Designing a minibinder for a Zn-ribbon OB-fold protein

The target is a Zn-ribbon domain-containing OB-fold protein from Alphaproteobacteria.

Target sequence: MEEEKKASPTPRPLFQEAGTGALPDHPALFGGRCENCGFMFFPMQKYGCESCGSVKLTECVLTGRGKILTLAKVHEHKGPGREAPFTVAAVQLDDGPMVRALLDAATADETKYGDTVVTKLIPETRPNRGPYDLRFTRQAS

Starting binder: GYKSIFDFQQEDTTTRFILYKEDGRWFLVELDENGKPIRIYEPKFSELKSILSNLPLDFIEEDLN

In silico complex, binder last:
């Protein structure tokens, strides 16, 4: 009964997931583009362009590759939500949108401004979600 | 209470902050390289949103709204 009251996810997936077998190496992201001004964004939403306010928004596929613009390495956290340590990054995607997301724990400590990162799937542990969650991980030069 | 200690990196600059909530208000403490507070202030909503986009947004947005 409680599951009926949870907001259902939109039918649009946020990122490419494994379809029939192995996980993709660098899953694509499903974003949007404003038809009025060309602003690109992630994730896809229908409420209005944050640049110009138009509701004429088209779905588009974004590569899962970008560079670190900023990052916050959280060392201690007292409160609800995720336990520290974790790192959140602002990632400038090669395709244009800026995305804020968690870094993969395996590479987060060595990740710095300007590093190239790509998307990676990990198992989802939150309830009422699909089987995978998304991280960015540093790509070794 | 809410309390986070984080290093915010932008370009070649890394700054350590403490973000905490007290009596329904948010405070941001900027620390020097030795851990000494050099500034404590109530961030504006736009500043808080900009900085906190690098933290777990879901619970922080709930606390702001």
């Amino acid at each position: 009964m409680e599951e009926e009251k949870k907001a259902s996810p939109t039918p649009r997936p946020l990122f490419q997931e494994a379809g029939t077998g192995a996980l993709p190496d660098h899953p694509a992201l499903f974003g949007g583009r404003c038809e009025n001004c060309g602003f690109m964004f992630f994730p896809m939403q229908k409420y209005g362009c944050e640049s110009c306010g138009s509701v004429k928004l088209t779905e588009c596929v974004l590569t899962g590759r970008g560079k670190i613009l900023t990052l916050a390495k959280v060392h201690e956290h007292k409160g609800p939500g995720r336990e520290a340590p974790f790192t959140v990054a602002a990632v400038q995607l090669d395709d244009g949108p800026m995305v804020r997301a968690l870094l993969d724990a395996a590479t987060a400590d060595e990740t710095k401004y300007g590093d190239t990162v790509v998307t990676k799937l990990i198992p989802e542990t939150r309830p009422n979600r699909g089987p995978y969650d998304l991280r960015f991980t540093r790509q070794a030069s | 209470g809410y309390k986070s200690i984080f290093d915010f990196q932008q370009e070649d600059t890394t700054t350590r902050f403490i973000l905490y909530k007290e009596d329904g208000r948010w405070f941001l403490v900027e620390l020097d390289e030795n851990g000494k507070p050099i500034r404590i202030y109530e961030p504006k909503f736009s500043e808080l949103k900009s900085i906190l986009s690098n933290l777990p947004l879901d619970f922080i947005e709930e606390d702001l709204n």

Every structure here is modelled, and every verdict on binding is a prediction drawn from those models, not a measurement.

Problem: The binder's first strand pairs with target backbone. There Ser4 hydrogen-bonds to target His77, Ile5 packs against target Glu76, and Asp7 hydrogen-bonds to target His75. What is the expected affinity change for the Ser4Asn, Ile5Arg, Asp7Gln variant?

Solution: A large decrease, with no reliable pose. The pairing may be disrupted, though no single change can be blamed. The starting binder remains the reference, the best design so far, on which each variant is built.

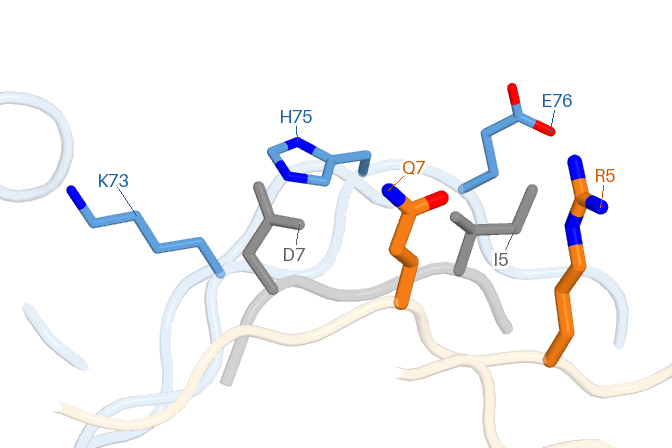
Asp7Gln and Ile5Arg overlaid on the earlier pose, with old side chains gray, new ones orange, and target Lys73, His75 and Glu76 blue. Throughout, dashed lines are the polar contacts of just the one model drawn; the text counts only contacts that most of the models share.

Problem: Binder loop residue Glu11 rests against target Tyr113. How does Glu11Lys compare with the reference in predicted affinity?

Solution: It outperforms the reference and replaces it. Lysine still rests on Tyr113, while binder Asn54 and Pro56 leave target Ala72 and Phe86. A positive charge may suit the aromatic ring, but the contacts alone do not explain the gain.

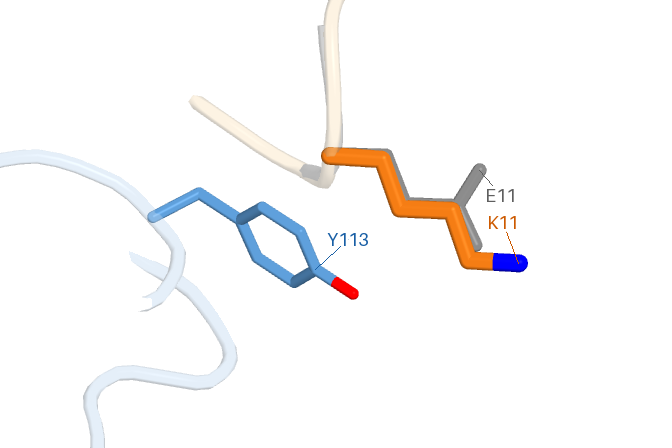
Glu11Lys beside target Tyr113.

Problem: Binder Phe8 packs against target Thr70, and Ile51, in the binder's helix, grazes target Ala72. Is Phe8Gln with Ile51Tyr harmful or helpful to predicted binding?

Solution: Very harmful, apparently. No dependable pose emerges. Losing a ring on the strand or crowding the helix could be responsible.

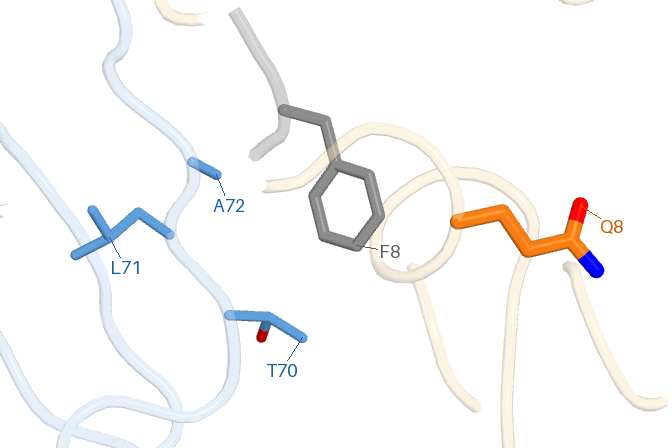
Phe8Gln overlaid on the earlier pose, near target Thr70, Leu71 and Ala72.

Problem: Binder Lys3 pairs with the backbone of target Lys78. Binder Gln9 pairs with target Leu71, packs against it and Lys112, and hydrogen-bonds to the Tyr113 backbone. Is it correct that Lys3Trp with Gln9Ser is predicted to outperform the reference?

Solution: Incorrect; it underperforms, and the pose shifts. Tryptophan adds packing on target Glu76 and Lys78, but serine keeps only the Leu71 contacts. Its shorter reach may cost more than tryptophan supplies.

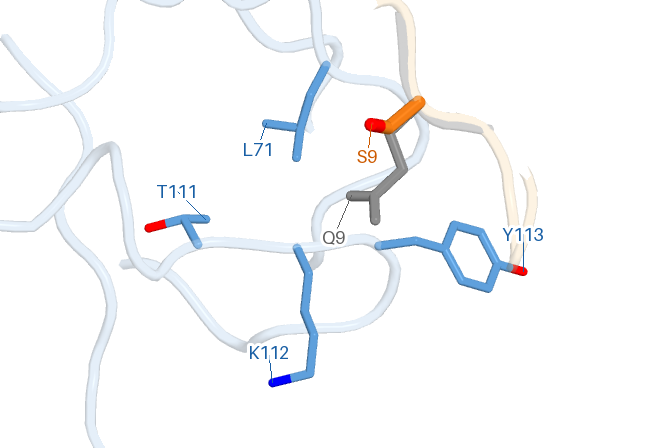
Gln9Ser with target Leu71, Lys112 and Tyr113.

Problem: Binder Lys3, Phe8 and Ile51 lie by target Lys78, Thr70 and Ala72, respectively. Is predicted binding lower or higher after Lys3Ile, Phe8Tyr and Ile51Phe?

Solution: Lower. Ile3 and Tyr8 keep the old contacts, while Phe51 finds no lasting partner. The pose shifts, and binder Tyr2 trades target His77 for Glu76 and Lys78. The cause is unclear.

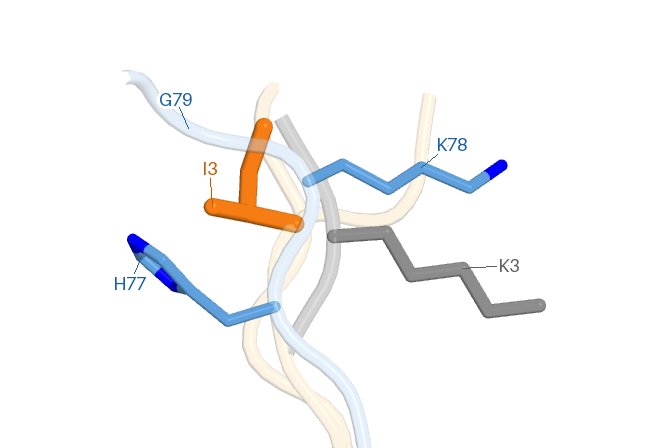
Lys3Ile near target His77, Lys78 and Gly79.

Problem: Binder Phe6 packs against target Val74. In the helix, Lys49 has no lasting target contact and Ser50 brushes target Arg100. Do Phe6Val, Lys49Gly and Ser50Asp together give a predicted gain of affinity?

Solution: No, they reduce it sharply, leaving no trustworthy pose. Valine may cover the hydrophobic partner poorly, and glycine may loosen the helix.

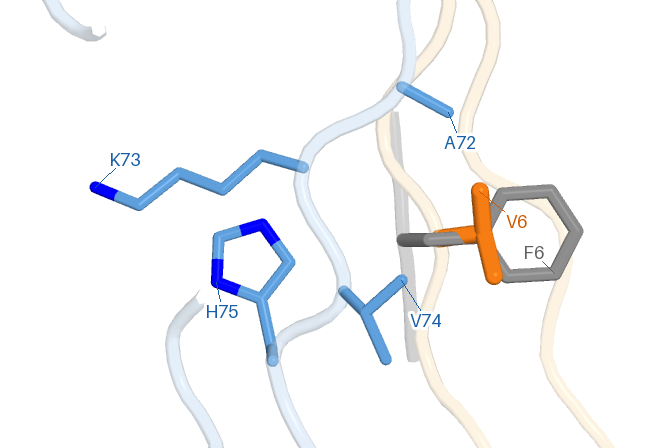
Phe6Val near target Lys73, Val74 and His75.

Problem: Binder Arg25 makes no regular target contact, Asn54 packs against target Val88, and Pro56 against target Pro80. What is the expected affinity change for Arg25Lys, Asn54Thr and Pro56Tyr together?

Solution: An increase, making this the reference. Lys25 stays clear of the target and Thr54 touches it only lightly, but Tyr56 packs against target Val88, Arg100, Ala101 and Leu102. A broad ring on this largely nonpolar patch is the likeliest explanation, though this variant does not isolate it.

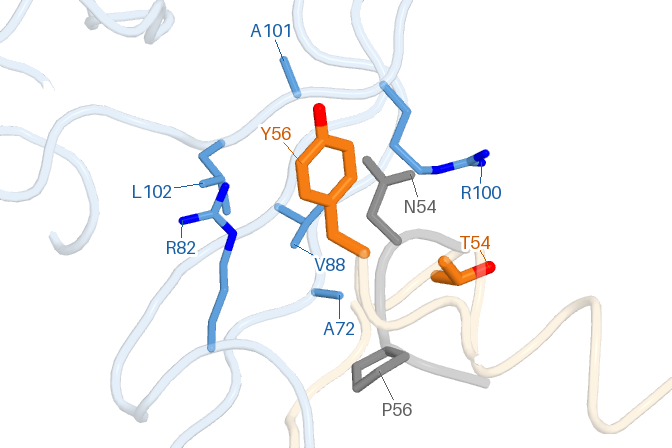
Pro56Tyr and Asn54Thr near target Val88, Arg100, Ala101 and Leu102, with the old binder overlaid on the new pose.

Problem: Binder Leu55, in the helix, lightly touches target Ala72, Val74, Phe86 and Val88. How does Leu55Val compare with the reference in predicted affinity?

Solution: It falls short. Valine only grazes target Arg82, and binder Tyr56 loses target Val88, Arg100 and Ala101. Leucine probably helps position its neighbor, something a shorter, beta-branched side chain may do poorly.

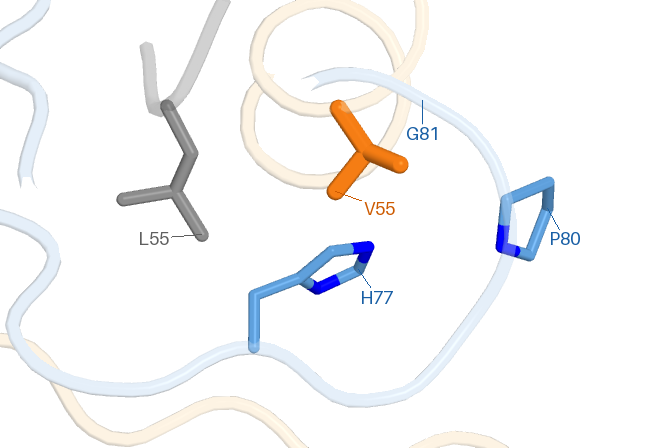
Leu55Val near target His77, Pro80 and Gly81, with the old binder overlaid on the new pose.

Problem: Binder Tyr56 covers target Val88, Arg100, Ala101 and Leu102. Is Tyr56Pro harmful or helpful to predicted binding?

Solution: Very harmful, apparently. Proline reaches only target Phe86 and Val88, and binder Leu57 loses target His77 and Phe86. This lone reversal supports tyrosine as the main source of the earlier gain.

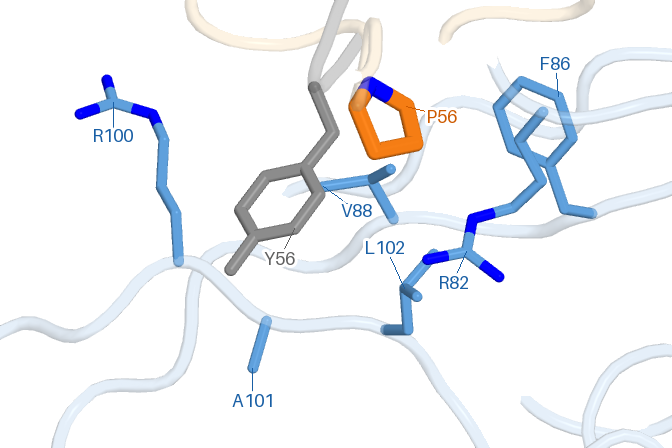
Tyr56Pro among target Phe86, Val88, Arg100 and Leu102.

Problem: Binder Asp7 pairs with the backbone of target Lys73, and both packs against and hydrogen-bonds to target His75. Is it correct that Asp7Leu is predicted to outperform the reference?

Solution: Incorrect; it underperforms badly, with no convincing pose. Leucine is similar in shape but cannot hydrogen-bond through its side chain, so the short carboxylate probably matters beside this histidine and lysine.

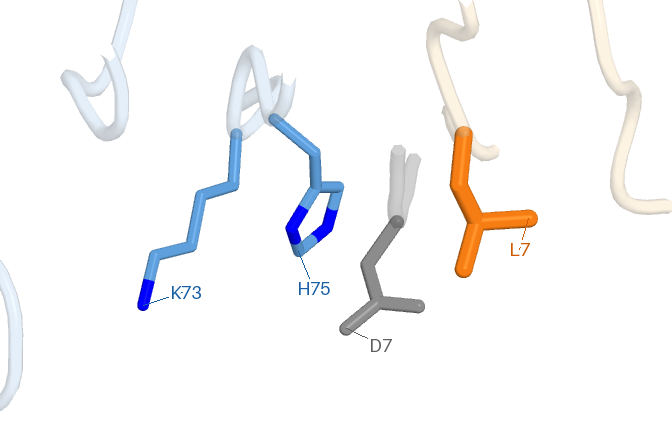
Asp7Leu with target Lys73 and His75.

Problem: Binder loop residues Asp58 and Ile60 have no lasting target contacts. Is predicted binding lower or higher after Asp58Glu and Ile60Pro?

Solution: Higher, and this variant becomes the reference. Neither new residue settles on the target, so contacts offer no explanation. Proline might stiffen the loop that carries binder Tyr56.

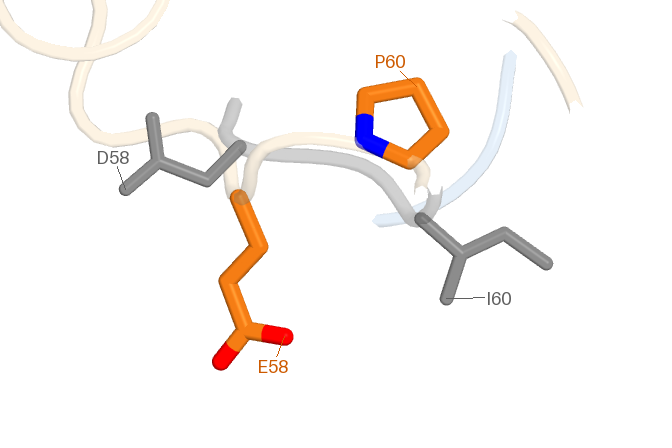
Ile60Pro and Asp58Glu, with no target residue near enough to draw.

Problem: Binder Ser4 hydrogen-bonds to target His77. Is Ser4Arg predicted to be a gain-of-affinity substitution?

Solution: No, it greatly reduces predicted affinity. Arginine keeps a hydrogen bond to His77 and adds packing on it and target Val74, but the pose shifts and binder Tyr56 loses target Arg100. The site seems to need a small residue.

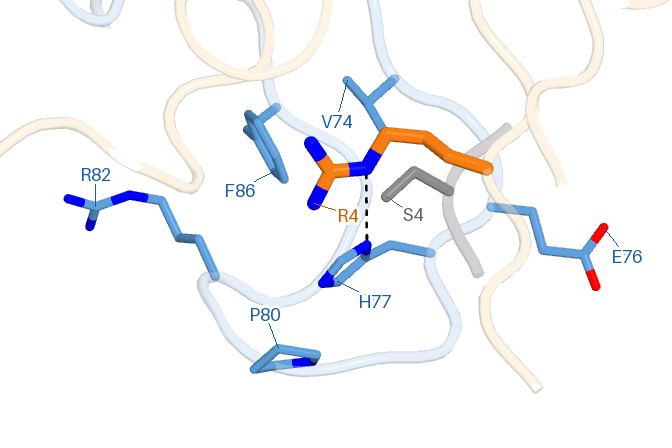
Ser4Arg among target Val74, His77, Pro80 and Phe86.

Problem: Binder Ile5 pairs with the backbone of target His75 and Glu76 and packs against the latter, while binder Gln10 grazes target Thr70. What is the expected affinity change for Ile5Arg with Gln10Arg?

Solution: None to speak of, so neither is kept. Arg5 retains the pairing and forms a salt bridge with Glu76, and Arg10 packs against Thr70, but binder Arg16 loses its hydrogen bond to His75. These effects may cancel. Arg5 seems tolerable, which points to positions 4 or 7 as the trouble in the first variant.

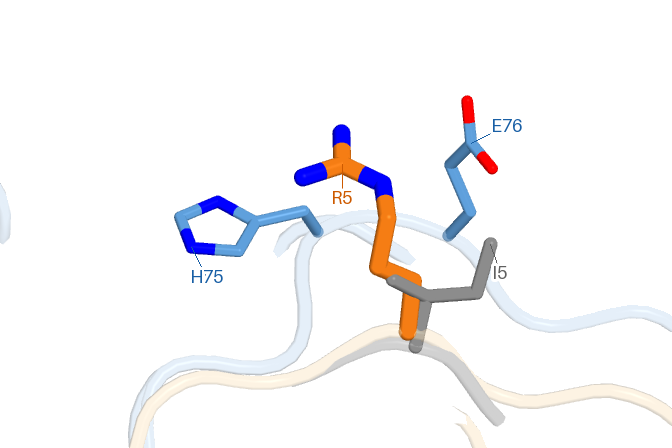
Ile5Arg beside target His75 and Glu76.

Problem: Binder Phe8 packs against target Thr70 and Ala72, Ser53 brushes target Arg100, and Leu57 rests on target His77. How does the Phe8Lys, Ser53Met, Leu57Ala variant compare with the reference in predicted affinity?

Solution: It falls far short. Lys8 only grazes target Leu71, and Met53 still just brushes Arg100. Ala57 drifts toward target Val88 and Leu102, while binder Tyr56 leaves that patch for His77. Weaker strand packing and the rearranged loop may both contribute.

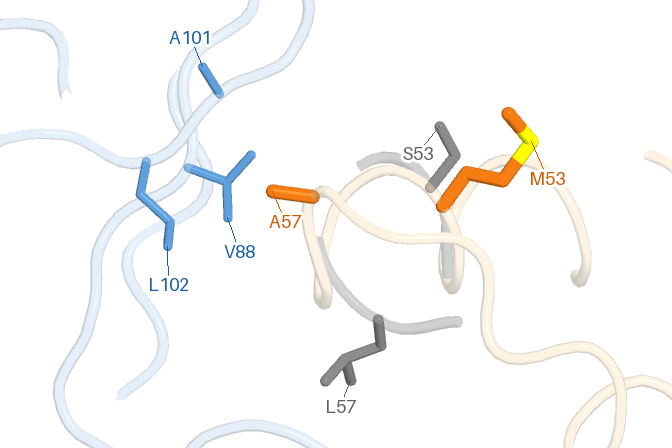
Leu57Ala and Ser53Met near target Val88, Ala101 and Leu102, with the old binder overlaid on the new pose.

Problem: Binder Gly1 lightly touches target Lys78 and Gly79, Asp7 hydrogen-bonds to target His75, and Thr54 skims target Ala72, Val88 and Arg100. Are Gly1Met, Asp7Lys and Thr54Ala together harmful or helpful to predicted binding?

Solution: Very harmful, apparently, and no credible pose is found. Asp7Lys is the chief suspect, since it puts a positive charge near target Lys73 and the other variants lacking Asp7 also lose their pose.

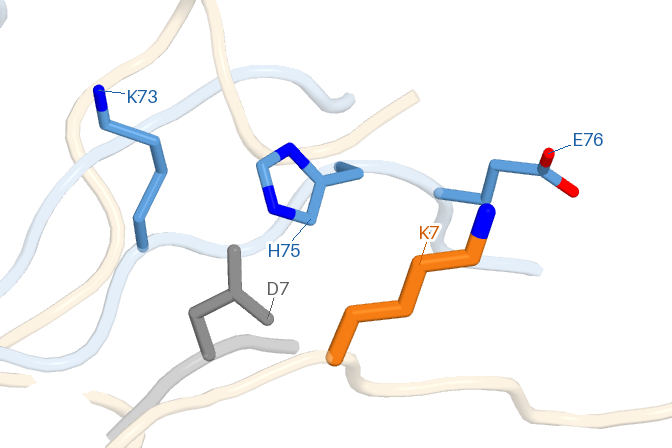
Asp7Lys overlaid on the earlier pose, near target Lys73, His75 and Glu76.

Problem: Binder Leu57 packs against target His77. Is it correct that Leu57Phe is predicted to outperform the reference?

Solution: Incorrect; it underperforms, despite a new salt bridge from binder Glu58 to target Arg126. Phenylalanine takes target Val88 and Leu102, and binder Tyr56 gives up Val88 and Arg100 for His77. As with alanine here, replacing leucine seems to unseat the tyrosine.

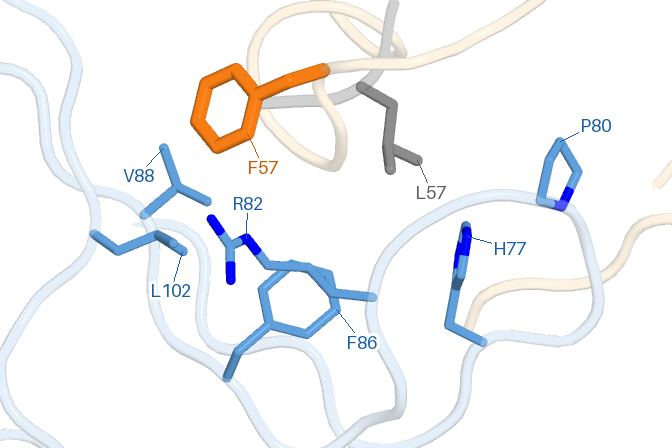
Leu57Phe with target His77, Val88 and Leu102.

Problem: Binder Lys11 rests on target Tyr113, Tyr56 covers the patch from target Val88 to Leu102, and Glu58 has no regular partner. Is predicted binding lower or higher after Lys11Gly, Tyr56Pro and Glu58Asp?

Solution: Much lower. Gly11 merely skims target Leu69 and Tyr113, Pro56 reaches only target Phe86 and Val88, and Asp58 meets target Pro80. Losing the tyrosine was costly alone and could account for much of this.

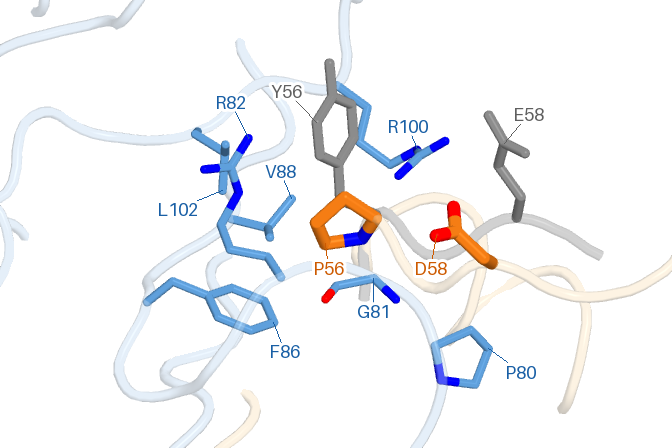
Tyr56Pro and Glu58Asp near target Pro80, Phe86, Val88 and Arg100.

Problem: Binder Ile5 packs against target Glu76, and Phe8 against target Thr70 and Ala72. Do Ile5Thr and Phe8His together give a predicted gain of affinity?

Solution: No, it is essentially unchanged, and the reference stands. Thr5 keeps the backbone pairing and hydrogen-bonds to Glu76, while His8 only brushes Thr70 and target Leu71. The new bond may offset lighter packing, or both positions may simply accept these residues.

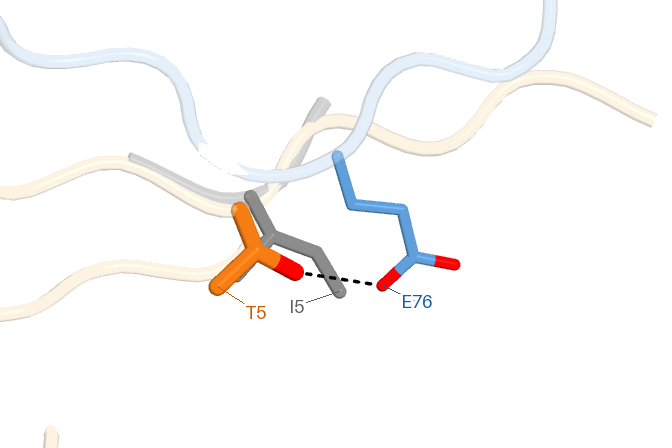
Ile5Thr beside target Glu76.

The best design carries Glu11Lys, Arg25Lys, Asn54Thr, Pro56Tyr, Asp58Glu and Ile60Pro. It is predicted to bind far better than the starting binder, with a confidently modelled interface.

Final binder: GYKSIFDFQQKDTTTRFILYKEDGKWFLVELDENGKPIRIYEPKFSELKSILSTLYLEFPEEDLN

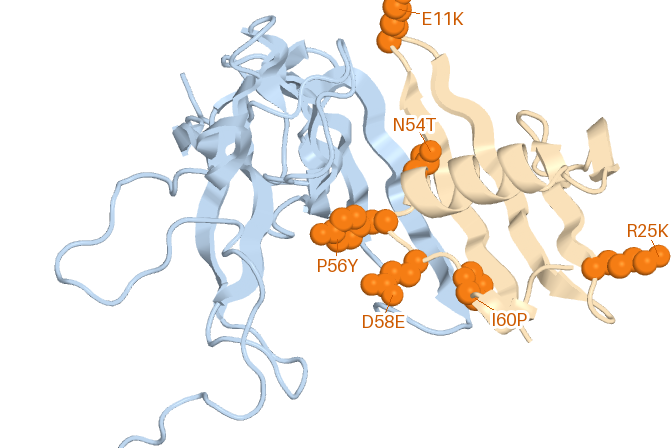
The final complex, with the target pale blue, the binder pale orange, and side chains that differ from the start as orange spheres.

The predictions favor a binder strand whose residues 3, 5, 7 and 9 pair with the target backbone between Leu71 and Lys78. Along it, they favor a small hydrogen-bonding serine at 4 for target His77 and aspartate at 7 for target His75, with lysine at 11 against target Tyr113. On less direct evidence, phenylalanine suits 6 over target Val74, a ring suits 8 by target Thr70, and glutamine at 9 supplies the reach to Tyr113. Position 5 appears tolerant.

The second anchor is binder Tyr56 on target Val88, Arg100, Ala101 and Leu102, flanked by leucines that seem to hold it in place and followed by Glu58 and Pro60, which are favored as a pair. The models argue against bulk at 4, replacing Asp7, proline at 56, and changes at 55 or 57 that displace the tyrosine, even when they bring new contacts.